Minibinder changes against a cyanobacterial nucleotidyl transferase domain protein

The target was a polymerase nucleotidyl transferase domain-containing protein from Cyanobacteriota.

Target sequence: MIPFSQIQAFSQQIAERFEPERIILFGSYACGEPNKNSDVDLLVILPFEELPVHKAIEIRQRVPATFPLDLIARTPEQIQQRLEMGDFFIQDILNNGQVLYEAHHSRMD

Starting binder: MEEEFLKLLKAYLEGDEESKKEYEKKLKKLYEKDPKKALKLIKENEKKDELIAFIAKFMEPDMDATEFILRLKLARRKYKKAKKQ

This is the structural model for those sequences.
């Protein structure tokens, strides 16, 4: 099993290089029932114009994981569009996932 | 091949934790060969099979193989939870 601190450190490396809006941990590591065969599942929300699969490959290449990782990349607009369509998968990540990084945490003004 | 894909989908939903990763690997490879055909098979069988109908609720068009597996993992988790209750 992968320690949470290692997952957190990995998310910080992504945040430093890509400045995402959010990085969300989901799946078994977020629900508290991982085993030694579980993948770390991440959603990275950031602006980009590439196909999502190409952006995900770029992130994995620039921030290599030392553990089994499933990563998906989406723009904020893509997330909003899927929520408006009633996408159960996106809803579940946003409702039950663990936010590892979020830009603009401080109260403005 | 079509029958193998559908049988693996149903076996994955009902399978134990020890077989989970093996099924995911096989399903990912089959999906990668022809994602549009895989989604078509699910769509064509959703009215014929309650397990396939359940899986279809979690699927969307134009998924790559990683997203397909992640959505399938969620479907399995939801299916297992519903059976306990």

All structures were computed rather than measured, as was each verdict on whether a change strengthened, weakened or maintained binding.

Round 1 made F58Y and L74F in the starting binder, the first reference. Phe58, on helix 4, had rested against target Phe88, and Leu74, on helix 5, against target Phe89 and Asp92. Predicted affinity rose, and this design became the reference. Both positions kept their partners, and binder Glu17 gained a hydrogen bond to target Asn35. Better aromatic packing was a plausible reason, though neither change could be credited alone.

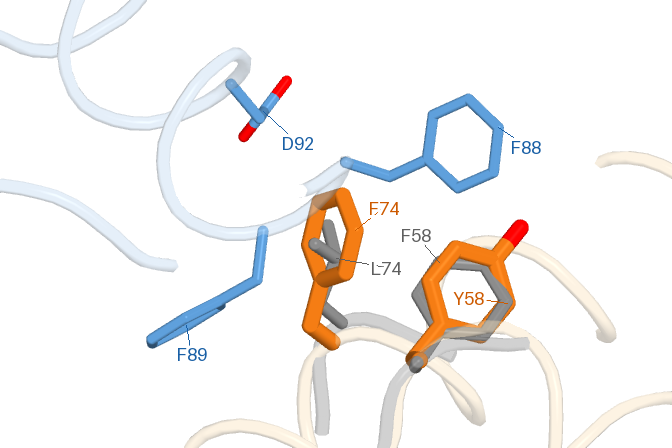
L74F and F58Y beside target Phe88, Phe89 and Asp92, with old side chains gray, new ones orange and target residues blue. Throughout, dashed lines are the polar contacts of just the one model drawn; only those that persist from model to model count as bonds in the text.

Round 2 tried D64A at a loop aspartate touching target Val53. Computed binding went down. Alanine still reached Val53, so the missing negative charge may have mattered more than packing.

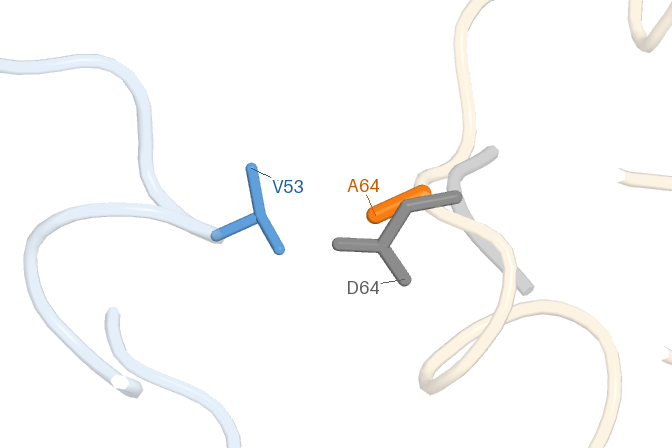
D64A beside target Val53.

In round 3, E60D shortened a loop glutamate that formed a salt bridge with target Arg82 and lay near the like-charged target Asp87. Predicted affinity held about level, and the reference stayed. Aspartate preserved both the attraction and the repulsion.

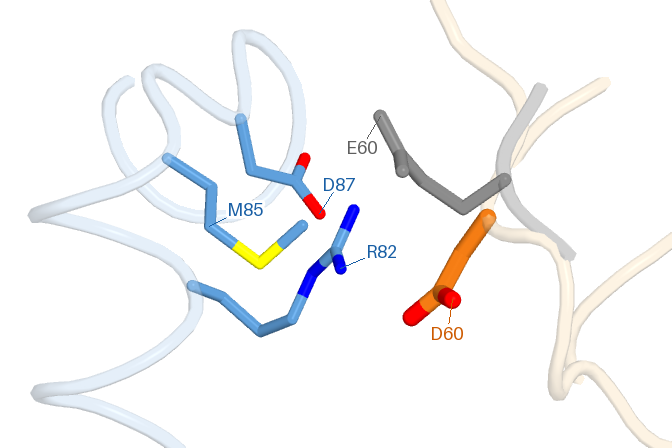
E60D with target Arg82, Met85 and Asp87.

Round 4 made E17D on helix 2, where the glutamate hydrogen-bonded to target Asn35. The modelled interaction was essentially unchanged, and Glu17 was retained. Aspartate had no lasting contact with the target, suggesting that the bond contributed little.

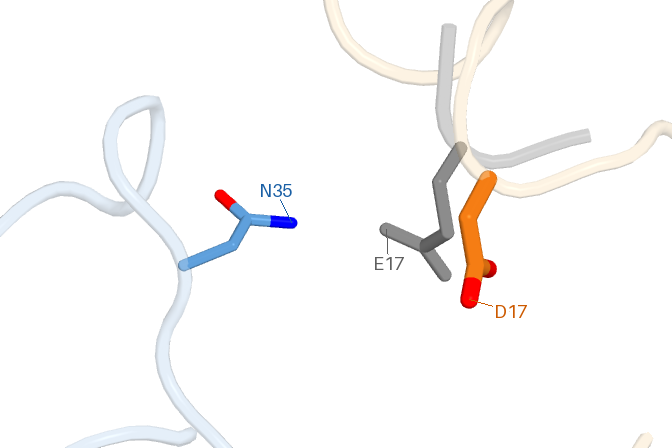
E17D near target Asn35.

Round 5 introduced F74N, replacing the ring that lay against target Phe89 and Asp92. The result was a poorer predicted binder. Asparagine still touched Phe89 and hydrogen-bonded to Asp92, while binder Leu70 lost contact with target Ile72. The polar bond apparently did not repay the lost nonpolar surface.

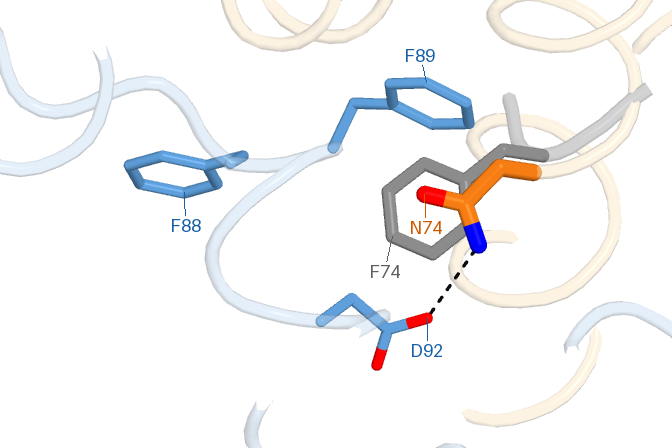
F74N with target Phe88, Phe89 and Asp92.

Round 6 combined K21D on helix 2 with E67Q on helix 5. Lys21 had formed a salt bridge with target Asp39, and Glu67 with target Arg74. Computed binding went down sharply. Asp21 only grazed target Asn37, Gln67 hydrogen-bonded to Arg74, and binder Lys73 lost its bridge to target Asp41. Placing an acid near the target's aspartates was a likely cost, although the changes were not separated.

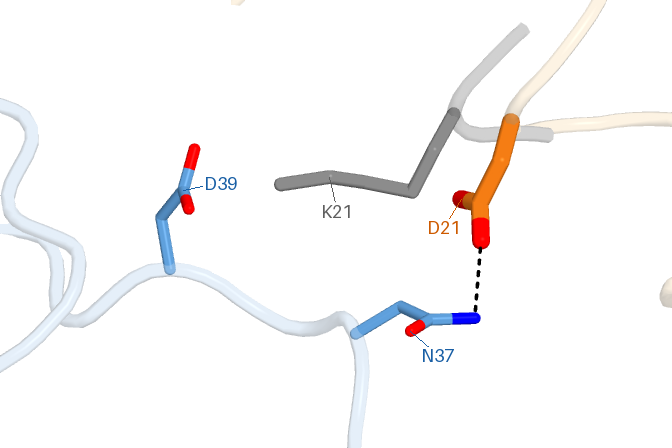
K21D near target Asn37 and Asp39.

Round 7 paired L70A and R71K on helix 5. Leu70 had nestled among target Phe26, Asp41, Asp70, Ile72 and Phe89, while Arg71 bridged to target Asp87 and touched Phe89. The pair was predicted to destabilize the complex greatly. Lysine kept arginine's partners, but alanine reached only Phe89, which pointed to lost leucine packing as the likelier cause.

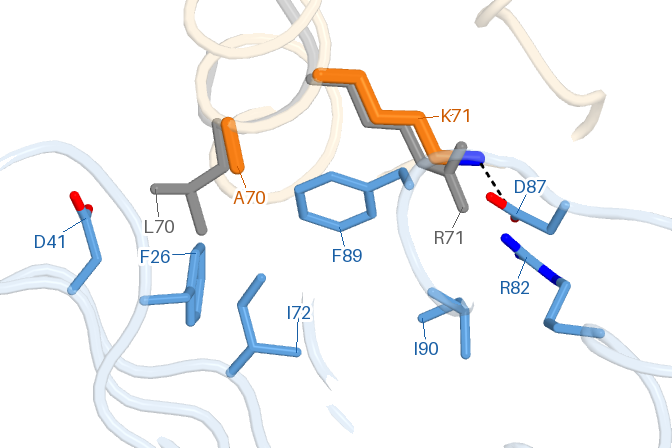
L70A and R71K among target Phe26, Asp41, Ile72, Asp87 and Phe89.

In round 8, E60Y replaced the glutamate paired with target Arg82, and L70N the leucine lying across target Phe26, Ile72 and their neighbours. Predicted affinity fell steeply. Tyr60 leaned on target Arg82 and Met85 without a salt bridge, and Asn70 no longer reached target Asp41 or Asp70. A polar amide probably suited the remaining hydrophobic partners poorly, though the tyrosine may also have contributed.

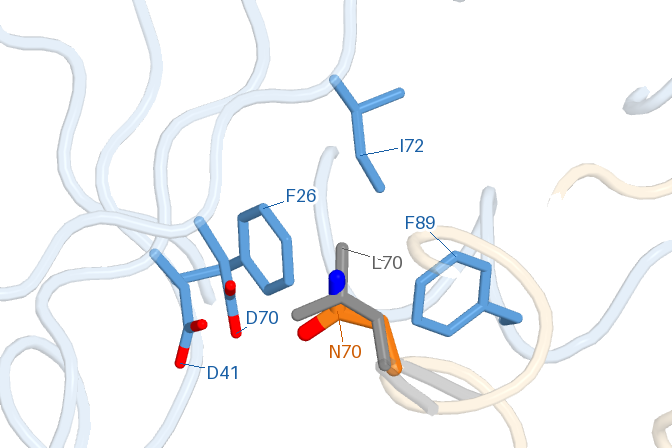
L70N among target Phe26, Asp41, Asp70, Ile72 and Phe89.

Round 9 tested K73I at a helix 5 lysine that bridged to target Asp41 and Asp70. The modelled interaction got weaker. Isoleucine found no stable partner, and binder Leu70 lost touch with target Phe26 and Phe89. These losses may have contributed, but the contacts alone did not settle the cause.

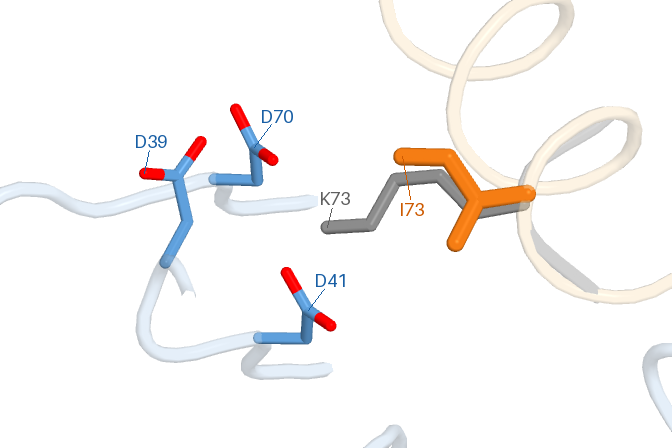
K73I near target Asp39, Asp41 and Asp70.

Round 10 made K73E and F74A, removing both that lysine and the ring against target Phe89 and Asp92. Computed binding stayed about the same, and neither change was kept. Glu73 sat near the like-charged target Asp41, and Ala74 touched only Phe89. Meanwhile, binder Lys57 gained packing and a backbone hydrogen bond with target Phe88, and binder Tyr58 reached Phe89. These gains may have compensated, but did not clearly explain the result.

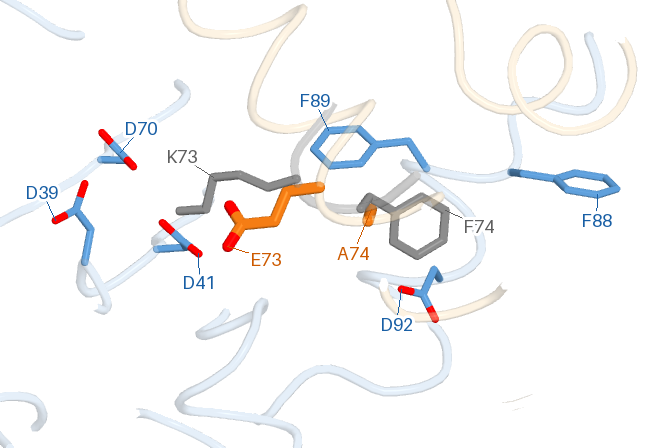
K73E and F74A with target Asp41, Asp70, Phe88, Phe89 and Asp92.

Round 11 lengthened the loop aspartate beside target Val53 with D64E. The change was predicted to stabilize the complex and entered the reference. Glu64 kept the Val53 contact and added a salt bridge to target Arg74, probably because the extra methylene brought its charge within reach.

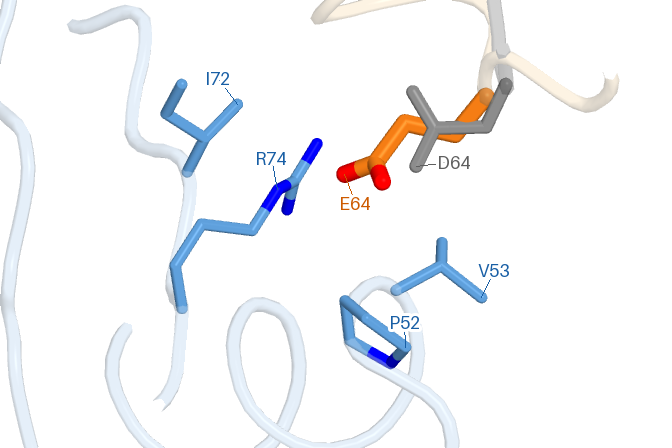
D64E with target Pro52, Val53, Ile72 and Arg74.

Round 12 brought K57R together with R71Y. Lys57, on helix 4, had only brushed target Phe88, while Arg71 paired with target Asp87 and touched target Phe89. This was a far poorer predicted binder. Arg57 settled against Phe88, and Tyr71 kept Phe89 and hydrogen-bonded to target Arg74. The bridge to Asp87 disappeared, as did that from binder Glu64 to Arg74, so lost charge pairing was a likely cause.

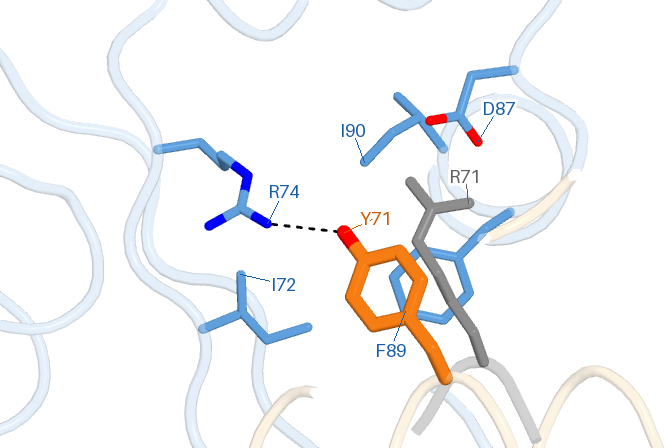
R71Y with target Arg74, Asp87 and Phe89.

Round 13 repeated E60D in the current reference, where Glu60 touched target Arg82 without a salt bridge and remained near target Asp87. Predicted affinity fell. Aspartate kept both neighbours and even formed a bridge to Arg82, so the contacts did not explain the decline.

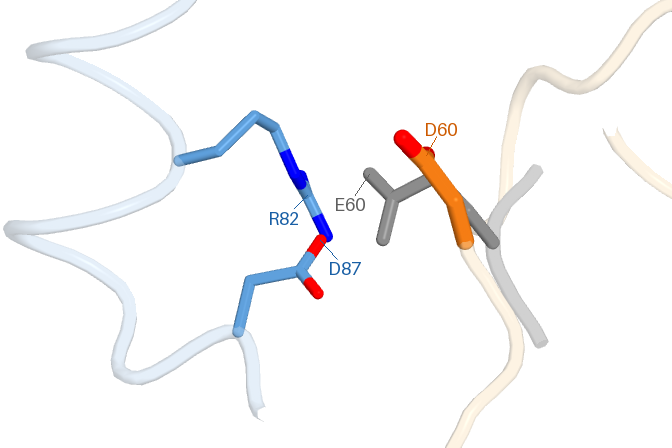
E60D beside target Arg82 and Asp87.

In round 14, E60N removed the charge from that same glutamate beside target Arg82 and Asp87. Computed binding hardly moved, and Glu60 stayed. Asparagine touched and hydrogen-bonded to Arg82 without repelling Asp87, suggesting that a negative charge was dispensable here.

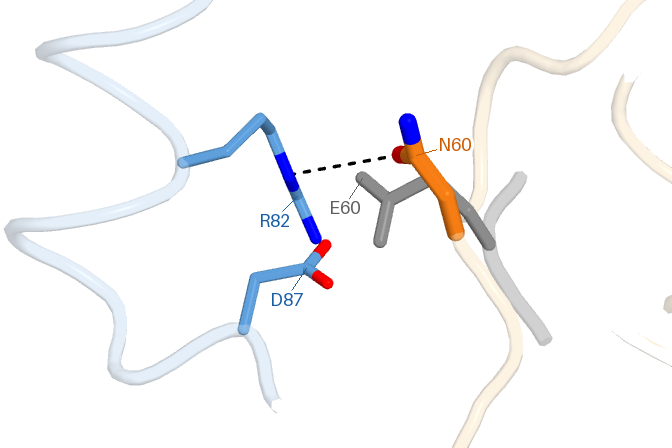
E60N beside target Arg82 and Asp87.

Round 15 combined E60L and E67I, replacing the glutamates that met target Arg82 and Arg74, respectively. The modelled interaction became much weaker. Leu60 lay against target Asp87, and Ile67 against target Ile72 and Phe89, while binder Asp62 picked up bridges to both arginines. Hydrophobic side chains may have fitted these charged surroundings badly, though their separate effects were unknown.

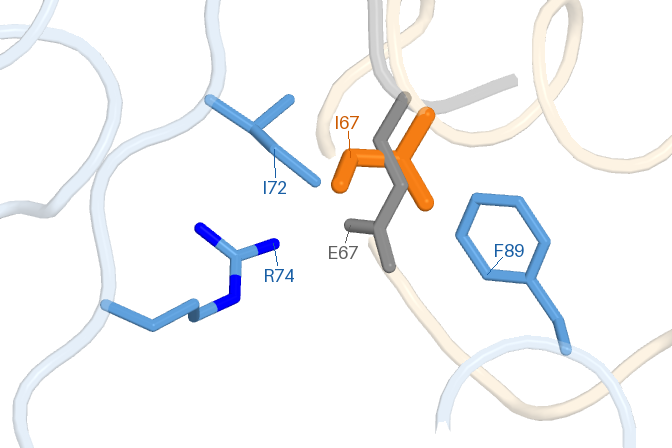
E67I with target Ile72, Arg74 and Phe89.

Round 16 tried F74A alone, at a ring that now contacted target Phe88, Phe89 and Asp92. Predicted affinity fell a long way. Alanine retained only Phe89, and the bridges from binder Lys21 to target Asp39 and from binder Glu64 to target Arg74 vanished. Binder Lys57 and Tyr58 made the same gains as in round 10, so the cost of removing the ring seemed to depend on the surrounding sequence.

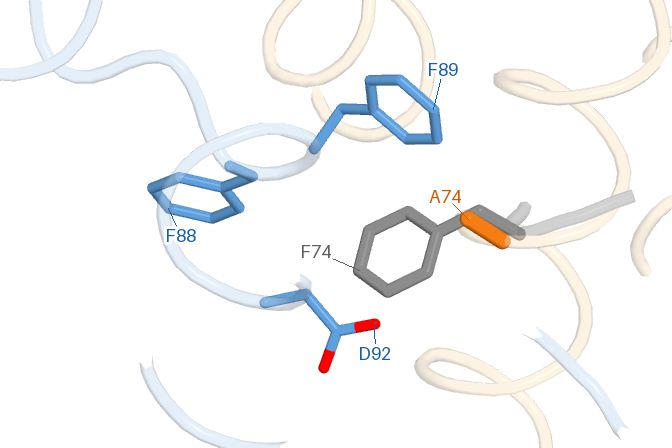
F74A with target Phe88, Phe89 and Asp92.

Round 17 made E67S at the helix 5 glutamate bridged to target Arg74. Computed binding went up, and the change was kept. Serine hydrogen-bonded to Arg74, and binder Glu60 gained a salt bridge to it. A small polar residue may have eased crowding among the binder's acids around this arginine.

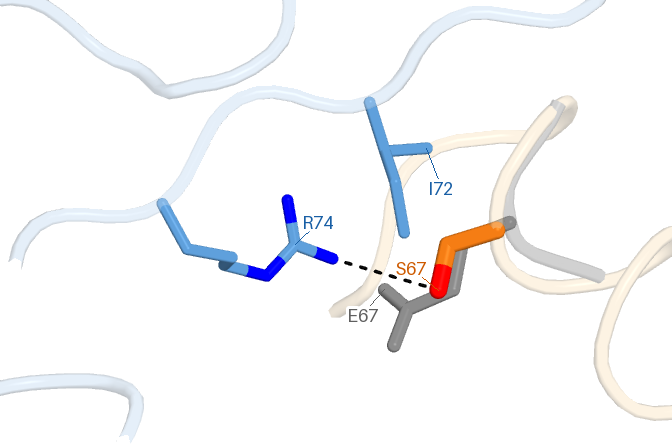
E67S beside target Ile72 and Arg74.

The best design came from round 17 and carried F58Y, D64E, E67S and L74F. It was a far better predicted binder than the start, with a confidently modelled interface.

Final binder: MEEEFLKLLKAYLEGDEESKKEYEKKLKKLYEKDPKKALKLIKENEKKDELIAFIAKYMEPDMEATSFILRLKFARRKYKKAKKQ

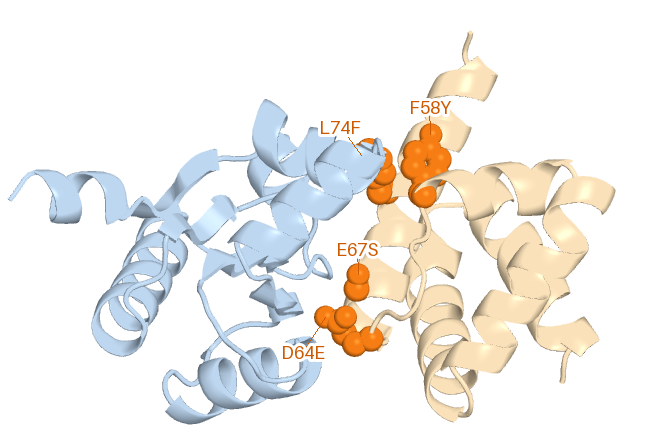
The final complex, with the target pale blue, the binder pale orange and side chains that differ from the start as orange spheres.

Overall, the predictions favored a hydrophobic centre on helix 5, with binder Leu70 against target Phe26, Ile72 and Phe89, and binder Phe74 against target Phe88 and Phe89, supported by the aromatic Tyr58 on helix 4. Around it, they favored positive binder residues facing target acids: Lys21 at Asp39, Arg71 at Asp87 and Lys73 at Asp41. Target Arg74 was best served by a long acid at binder position 64 and a small polar residue at 67, while either glutamate or asparagine at binder position 60 suited target Arg82.

The predictions argued against alanine at binder position 64, isoleucine at 73, aspartate at 60 alongside Glu64, and, in most settings, a small or polar residue at 74. On evidence from paired changes only, they also disfavored a small or polar residue at 70, an acid at 21, tyrosine at 71, and hydrophobic side chains at 60 and 67.